# An antibody Fv against a stress-response A/B barrel protein

The site on this Eubacteriales stress-response A/B barrel domain-containing protein posed a problem of mixed chemistry. Its helices and loops set prolines and alanines beside amides, a histidine and a glutamate, so a binder had to cover small nonpolar surfaces while accommodating their polar neighbours. Every structure and binding outcome here was computed, and none was checked by experiment.

Target sequence: MVRHIVSWNFKPELTEQQRKELAAQVVEQLNALQGQIPGLVHIQAHCPPMDSSNCDLVLYSEVSCPEDLPAYQNHPAHQAVLPLIKENFCDRRCCDF

Starting Fv: VH: QVQLQQSGTELMRPGASVKISCKAFGYNFTKSVTNWMKQRPGQGLDWIGYIVAVNGIATNNRKFKGKATLTVDRSSSTAYMELSSLTSEDSAVYYCARLNDKDFSLDYWGQGTLVTVSA VL: DIVLTQSPTYLAVSLGQRATISCRASESVSDEYYSYLHWYQQKPGQPPKLLIYRASKLESGIPARFSGSGSRTDFTLTINPVETDDVATYYCQQSHGYLFTFGSGTKLEIK

Predicted complex (target, then binder):
Amino acid sequence: MVRHIVSWNFKPELTEQQRKELAAQVVEQLNALQGQIPGLVHIQAHCPPMDSSNCDLVLYSEVSCPEDLPAYQNHPAHQAVLPLIKENFCDRRCCDF
Amino acid sequence: QVQLQQSGTELMRPGASVKISCKAFGYNFTKSVTNWMKQRPGQGLDWIGYIVAVNGIATNNRKFKGKATLTVDRSSSTAYMELSSLTSEDSAVYYCARLNDKDFSLDYWGQGTLVTVSA
Amino acid sequence: DIVLTQSPTYLAVSLGQRATISCRASESVSDEYYSYLHWYQQKPGQPPKLLIYRASKLESGIPARFSGSGSRTDFTLTINPVETDDVATYYCQQSHGYLFTFGSGTKLEIK
């Protein structure tokens, strides 16, 4: 089991209304990957996470084995979500364990 | 049996639009990714794009943005491609193909749809 | 975009001999575990047919005289021995990049 955790912040130029709309959209698109990609056991996004957090978006995912991680990241279903994130978020941090 | 069945030959005039269908059989269409390809007579294969059926999000080759629009109807297990503002350069055979979601090959192809654009 | 360069464009091979087709990618089409490079055969009037997936794996129902090798940027399709049924155009295709691409094709003929 590999746990893949990624966090981001909103780009600073986004308005509060833009952030609210993006939060709903990005969480919906990421969570919809559940059950769609071989080897992806669990996926859950939060935007925002709990108030104790210092990031704006977190993605928690679990893949069955190490080779499933790049397969998940390269899968067209996952790739289709990335433009929304890359256009509106920054400060990507990643932790795998 | 896995199969993709495409709509029939289209004879079109310049400036028109055409919508090609690709009906899926024998697999879970909602969890699938459908690819589209163009092949002009005597020429190679051009990848147009793919569409993720679960959320309807398409990824298109830049060459075909504004030309090809990809959609799905999950209830009928059918992928569609619409070609707009047709010119003679759009005359080709168009294929749909299923992405194998484990190895990312295009393992099953439709029979092809011939589109002919003539003045 | 990842450009796939096939060579040769045309290949004439005697029956029973070995045919070798090259595909070179402009950047790696592999991760740590797999190469996302696939080979297809296309005969006139037919859709392409998958032969080899992930560089070297033989698709079900394809004769063992087809084989694939290579990794990262350099890939080879081998047909040995060549039979009359193998007259076709062969394409490599990558599905590693954000945008998929095909090679330009290699037409195999019997001389």

Numbering runs sequentially along each chain and follows no antibody scheme. The starting Fv was the first lead, and each variant was built from and compared with the current lead.

## CDR-H2 and the light-chain loops

Heavy-chain Y50Q/V54R replaced residues resting on target P76 and Q36, respectively. The variant was predicted to be the weaker binder. Both contacts survived and heavy-chain F104 reached target A71, so the contacts did not explain the loss.

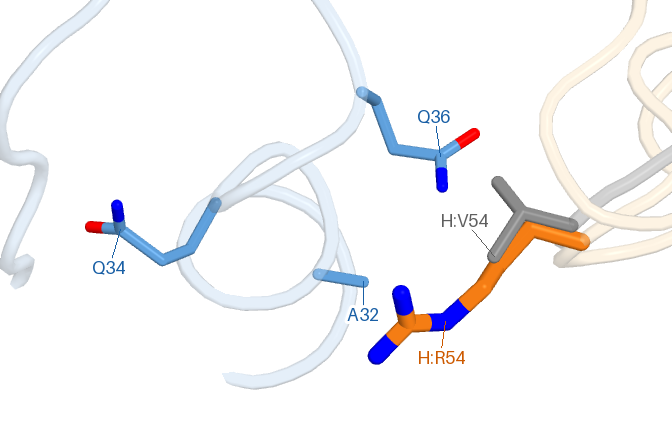
Heavy-chain V54R near target A32, Q34 and Q36, with the old side chain gray, the new one orange and target residues blue. In every panel, a dashed line is a polar contact in that particular model; the text follows the consensus of the predictions, so the two can differ.

Heavy-chain V52I came with light-chain Y34L/Y36H/Y98W. V52 had touched target A77 and Y34 target E67, while Y36 grazed A71 and N74, and Y98 grazed Q79 and P83. The predicted outcome was a large loss of affinity. No reliable complex emerged, leaving the cause unresolved.

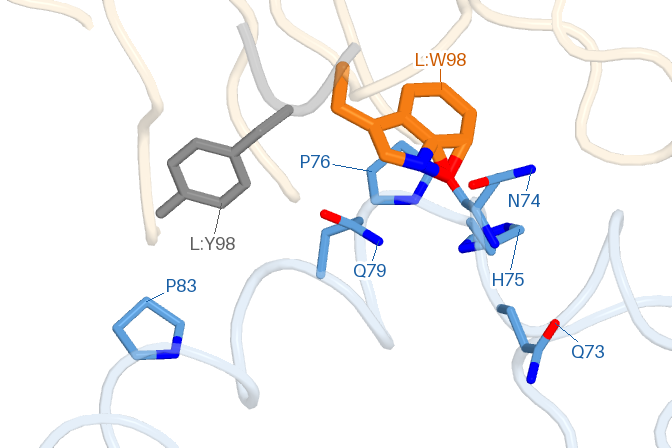
Light-chain Y98W near target N74, P76, Q79 and P83.

## CDR-H3 beside target P38 and H75

Heavy-chain K102Y changed a lysine lying against target P38. Binding was expected to hold, and the current lead stayed. Tyrosine made the same contact, suggesting that either a ring or lysine's hydrocarbon stem could cover this proline.

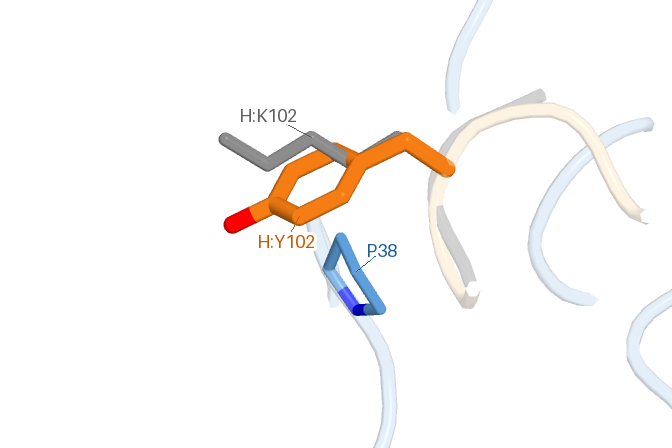
Heavy-chain K102Y beside target P38.

Heavy-chain D101N and light-chain Y98R altered a contact with target P38 and a marginal approach to Q79 and P83. The calculation indicated improved binding, and this became the current lead. N101 kept P38 and hydrogen-bonded to target H75, while R98 settled against Q79. Either substitution could have supplied the gain.

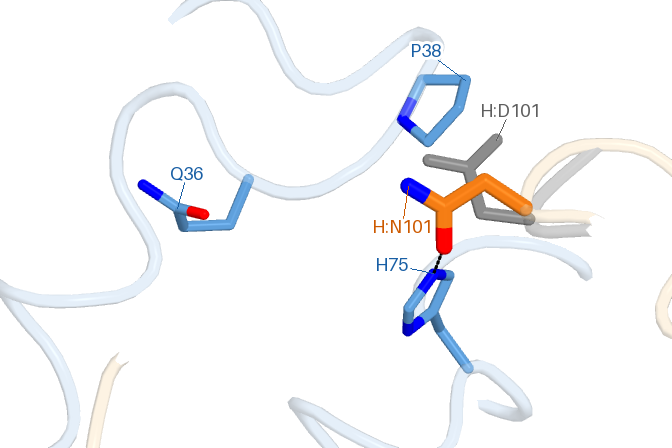
Heavy-chain D101N with target Q36, P38 and H75.

Heavy-chain N101Y removed that amide from target P38 and H75, while light-chain H96Y replaced a residue skimming target N74. With both applied, predicted binding went down sharply. No placement was trustworthy; either larger ring may have crowded the interface.

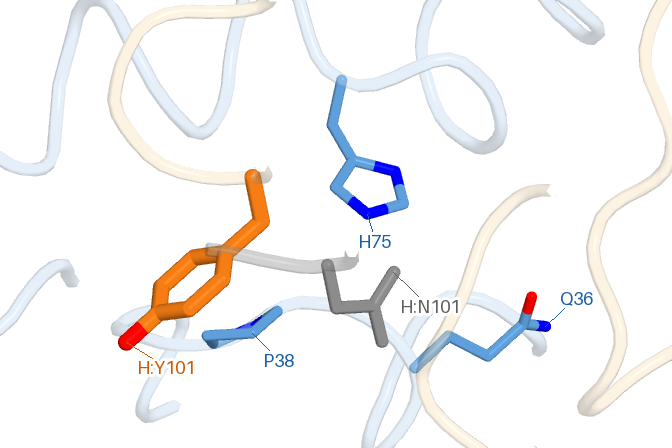
Heavy-chain N101Y with target Q36, P38 and H75.

## Target N74 and the adjoining helices

Heavy-chain I57L/F104A was combined with light-chain Y33K/Y34N. On the target, I57 had touched Q29 and A80, F104 had covered N74 through P76, Y33 had spanned P66, E67 and P70, and Y34 had met E67. Modelled engagement was impaired. L57 added V81 and the light chain gained contacts at N74 and Q79, but A104 and N34 disengaged and K33 kept only E67. The lost aromatic coverage may have outweighed the gains.

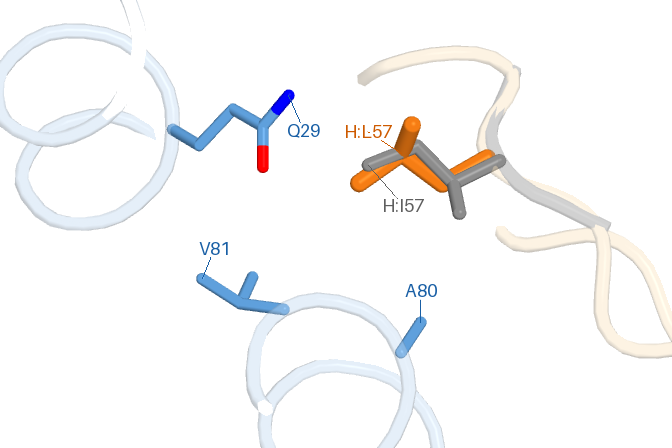
Heavy-chain I57L with target Q29, A80 and V81.

Heavy-chain V52S/V54F/F104Y changed contacts with target A77, Q36 and N74 through P76, alongside light-chain H96N at the fringe of N74. This variant was predicted to be a far weaker binder. Its position was too uncertain to single out a cause.

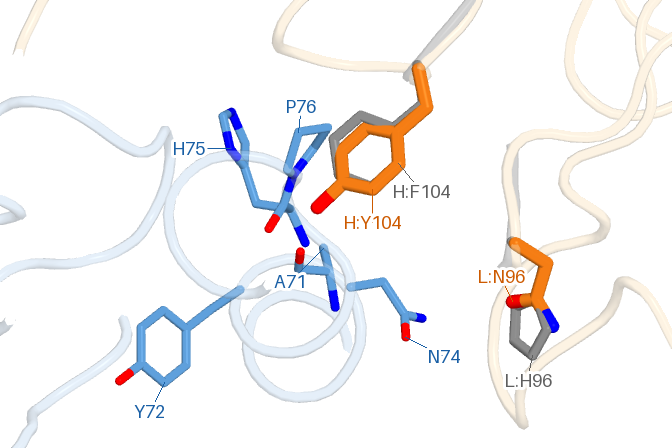
Heavy-chain F104Y and light-chain H96N, laid onto the earlier design's pose, near target N74, H75 and P76.

Heavy-chain F104N alone replaced the ring covering target N74 through P76. The predicted outcome was a gain of affinity, making this the current lead. N104 hydrogen-bonded to the N74 backbone. Light-chain Y36 closed on N74, and the backbones of light-chain G97 and R98 bonded to N74 and Q79, although heavy-chain K31 lost its bond to target G35. Alanine at 104 had accompanied the same light-chain gains, so removing the ring probably let those loops approach, with asparagine adding a bond of its own.

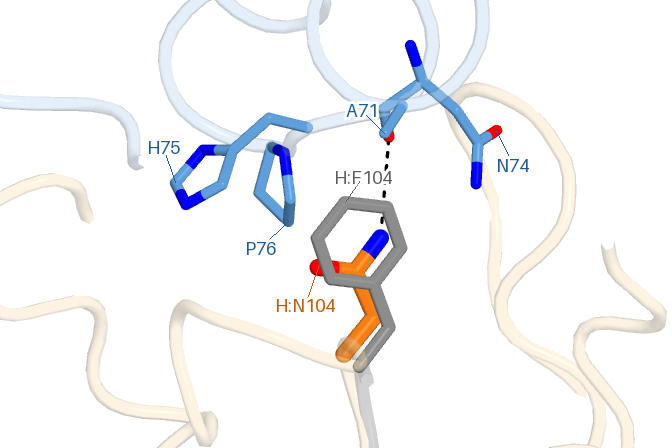
Heavy-chain F104N with target A71, N74, H75 and P76.

Heavy-chain Y50I/I57W altered contacts with target P76, Q29 and A80. It came with light-chain R54L/S95N, where R54 had no stable contact and the S95 backbone bonded to target N74. Binding was expected to fall steeply. I50 and N95 kept their contacts, but W57 lost A80 and heavy-chain V33 left P76, suggesting a poorer fit along that helix.

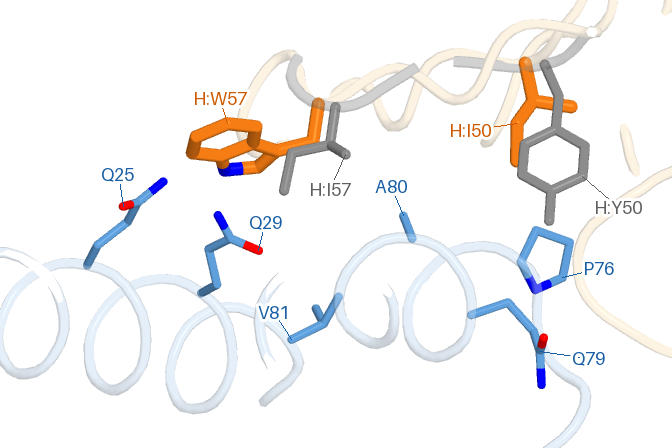
Heavy-chain I57W and Y50I near target Q29, P76, A80 and V81.

## The G35 to P38 loop and the A80 patch

Heavy-chain K102Y, at the P38 contact, was tried again in the current lead. Computed binding was essentially unaffected, and the substitution was not kept. Tyrosine again simply took over the contact.

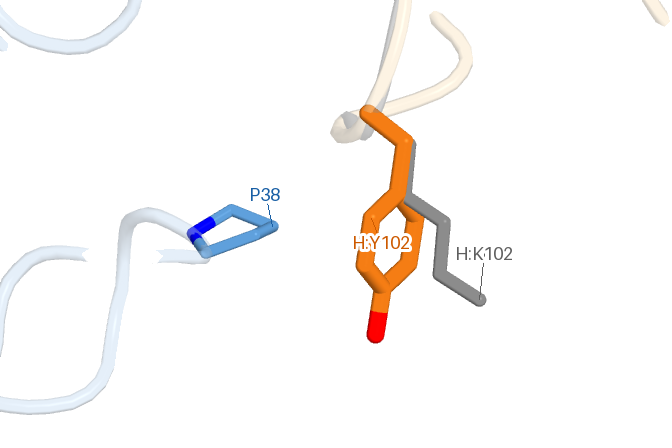
Heavy-chain K102Y against target P38.

Heavy-chain K31Q replaced a lysine that now only brushed target G35 and Q36. Predicted binding stayed flat, leaving the current lead in place. Glutamine bonded to the G35 backbone and rested on Q36, but an exposed hydrogen bond may offer little over one to water.

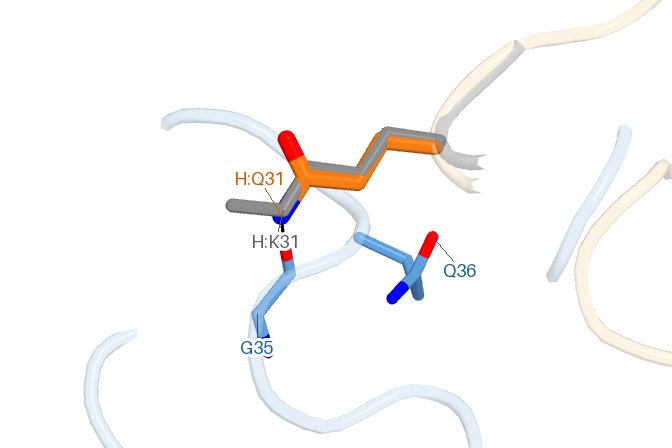
Heavy-chain K31Q with target G35 and Q36.

Heavy-chain I57L/L99N was paired with light-chain Y36L/F100S. I57 had contacted target Q29 and A80, Y36 had met N74, and L99 and F100 both lay on P76. Modelled engagement suffered. N99 and L36 kept their partners, but L57 held only A80, S100 disengaged and light-chain S95 lost its N74 bond. New contacts at target G35, P70 and A71 apparently could not offset these losses and the more polar surroundings of P76.

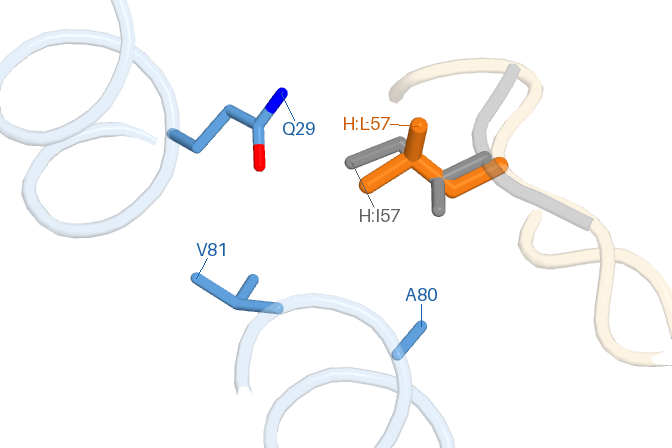
Heavy-chain I57L near target Q29, A80 and V81.

Heavy-chain I57L/K102Y, at the contacts with target Q29, A80 and P38, joined light-chain R98Q/L99F. R98 had touched target Q79 and P83 and bonded to Q79 through its backbone; L99 had no stable partner. The variant was predicted to be the stronger binder and became the current lead. L57 added V81, Y102 kept P38, Q98 retained only the backbone bond, and F99 stayed off the target. Broader nonpolar coverage may have helped, but leucine was never tested alone and had also appeared in weaker-ranked variants.

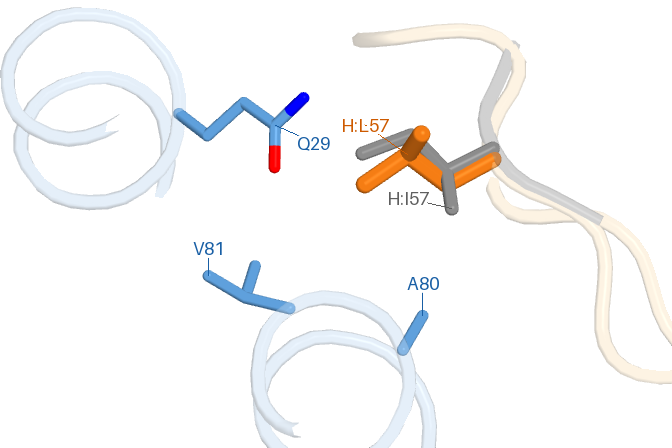
Heavy-chain I57L facing target Q29, A80 and V81.

## Around target H75, P76 and A77

Heavy-chain V33T/N101T changed contacts with target P76, P38 and H75, while light-chain D31S/H96R changed a contact with P70 and a slight one with N74. The predicted outcome was a large affinity loss. Without a credible complex, the cause remained open.

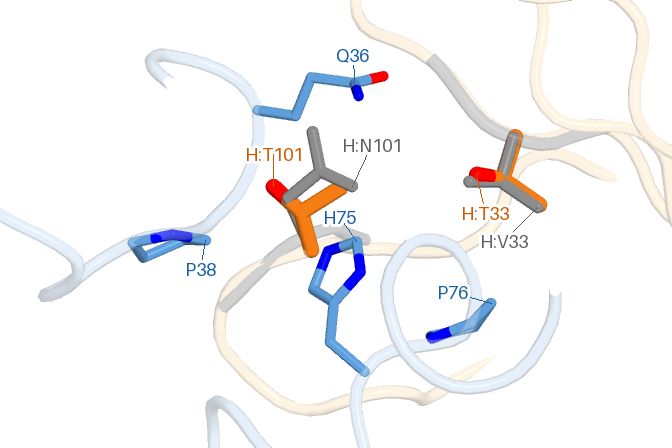
Heavy-chain N101T and V33T near target P38, H75 and P76.

Heavy-chain V52F and light-chain Y33R replaced the valine on target A77 and the tyrosine across P66, E67 and P70. Binding was expected to drop severely. No dependable arrangement was found; a poor fit at A77 or lost proline coverage could have been responsible.

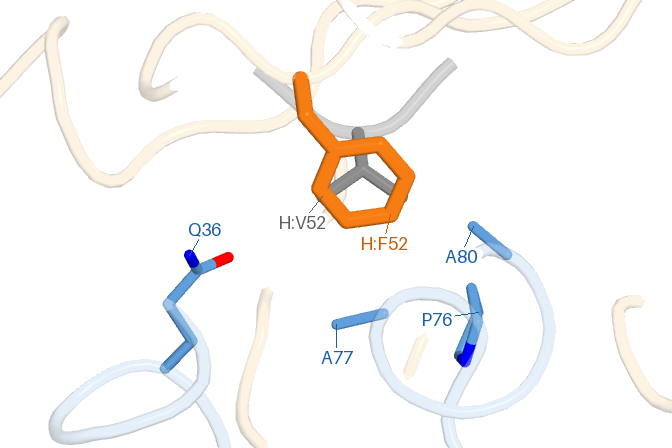
Heavy-chain V52F near target Q36, P76, A77 and A80.

Heavy-chain N101D and light-chain F100H altered the amide at target P38 and H75 and the ring on P76. The calculation indicated poorer binding. D101 kept both interactions, so asparagine was not essential for the H75 bond, while H100 scarcely reached P76. Weaker proline coverage or the restored charge may have been costly.

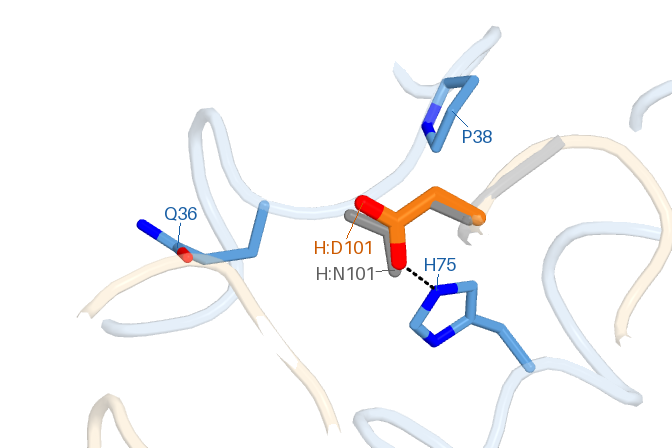
Heavy-chain N101D with target Q36, P38 and H75.

Light-chain S95Y enlarged a serine whose backbone bonded to target N74. Predicted binding went down. Tyrosine touched P76 and bonded to the N74 backbone, and heavy-chain Y50 bonded to the P76 backbone. However, heavy-chain N104 and light-chain Y36 and G97 all lost N74, suggesting that the ring displaced the existing network.

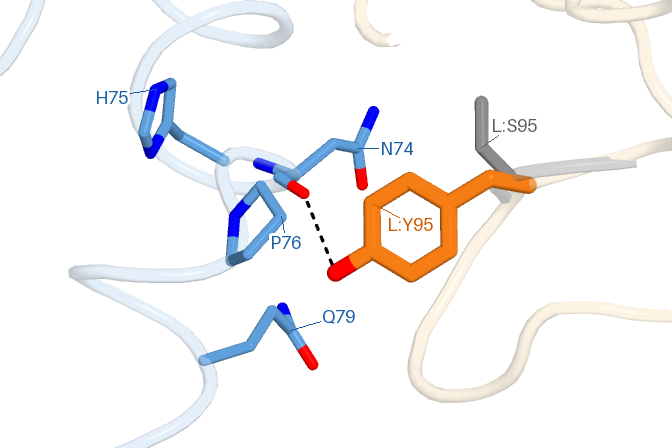
Light-chain S95Y with target N74, H75, P76 and Q79.

Heavy-chain V33I/Y102D/N104F changed contacts with target P76, P38 and the N74 backbone, alongside light-chain H96F at the edge of N74. Modelled engagement was impaired. I33 added A77, D102 kept P38, F96 met N74, and F104 again covered N74 through P76. Yet light-chain Y36, S95 and G97 lost N74, consistent with a ring at 104 holding the light chain away.

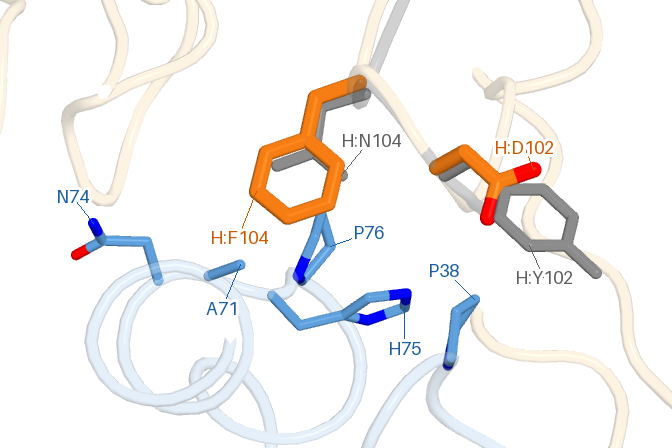
Heavy-chain N104F and Y102D near target P38, N74, H75 and P76.

## The interface as a whole

The best design carried heavy-chain I57L/D101N/K102Y/F104N and light-chain Y98Q/L99F. Its predicted binding was far better than the starting Fv's, and its interface was modelled with confidence.

Final Fv: VH: QVQLQQSGTELMRPGASVKISCKAFGYNFTKSVTNWMKQRPGQGLDWIGYIVAVNGLATNNRKFKGKATLTVDRSSSTAYMELSSLTSEDSAVYYCARLNNYDNSLDYWGQGTLVTVSA VL: DIVLTQSPTYLAVSLGQRATISCRASESVSDEYYSYLHWYQQKPGQPPKLLIYRASKLESGIPARFSGSGSRTDFTLTINPVETDDVATYYCQQSHGQFFTFGSGTKLEIK

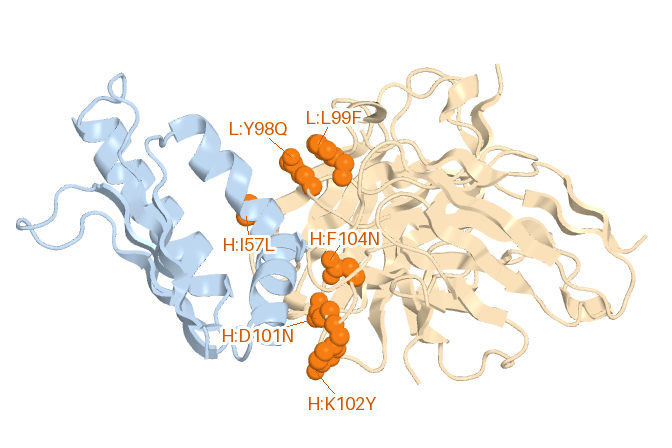
The final complex, with the target pale blue, the binder pale orange and side chains differing from the start as orange spheres.

The predictions favored a close polar network around target N74: a small amide at heavy-chain 104, a small residue at light-chain 95, and backbone bonds from light-chain 95 and 97, with light-chain Y36 alongside. They disfavored rings at 104 and 95, even when these added contacts.

The other preferences rested mainly on combined substitutions and were less certain. The favored designs surrounded target P76 with heavy-chain V33, Y50 and L99 and light-chain F100, and covered P66, E67 and P70 with light-chain Y33. They placed heavy-chain valine 52 against A77, an aliphatic residue at heavy-chain 57 against A80, and asparagine at heavy-chain 101 beside H75. Heavy-chain 31 accepted lysine or glutamine, and 102 lysine or tyrosine. The predictions argued for caution with polar replacements over the prolines, and with changing heavy-chain V52 or light-chain H96, since every variant that did so ranked lower.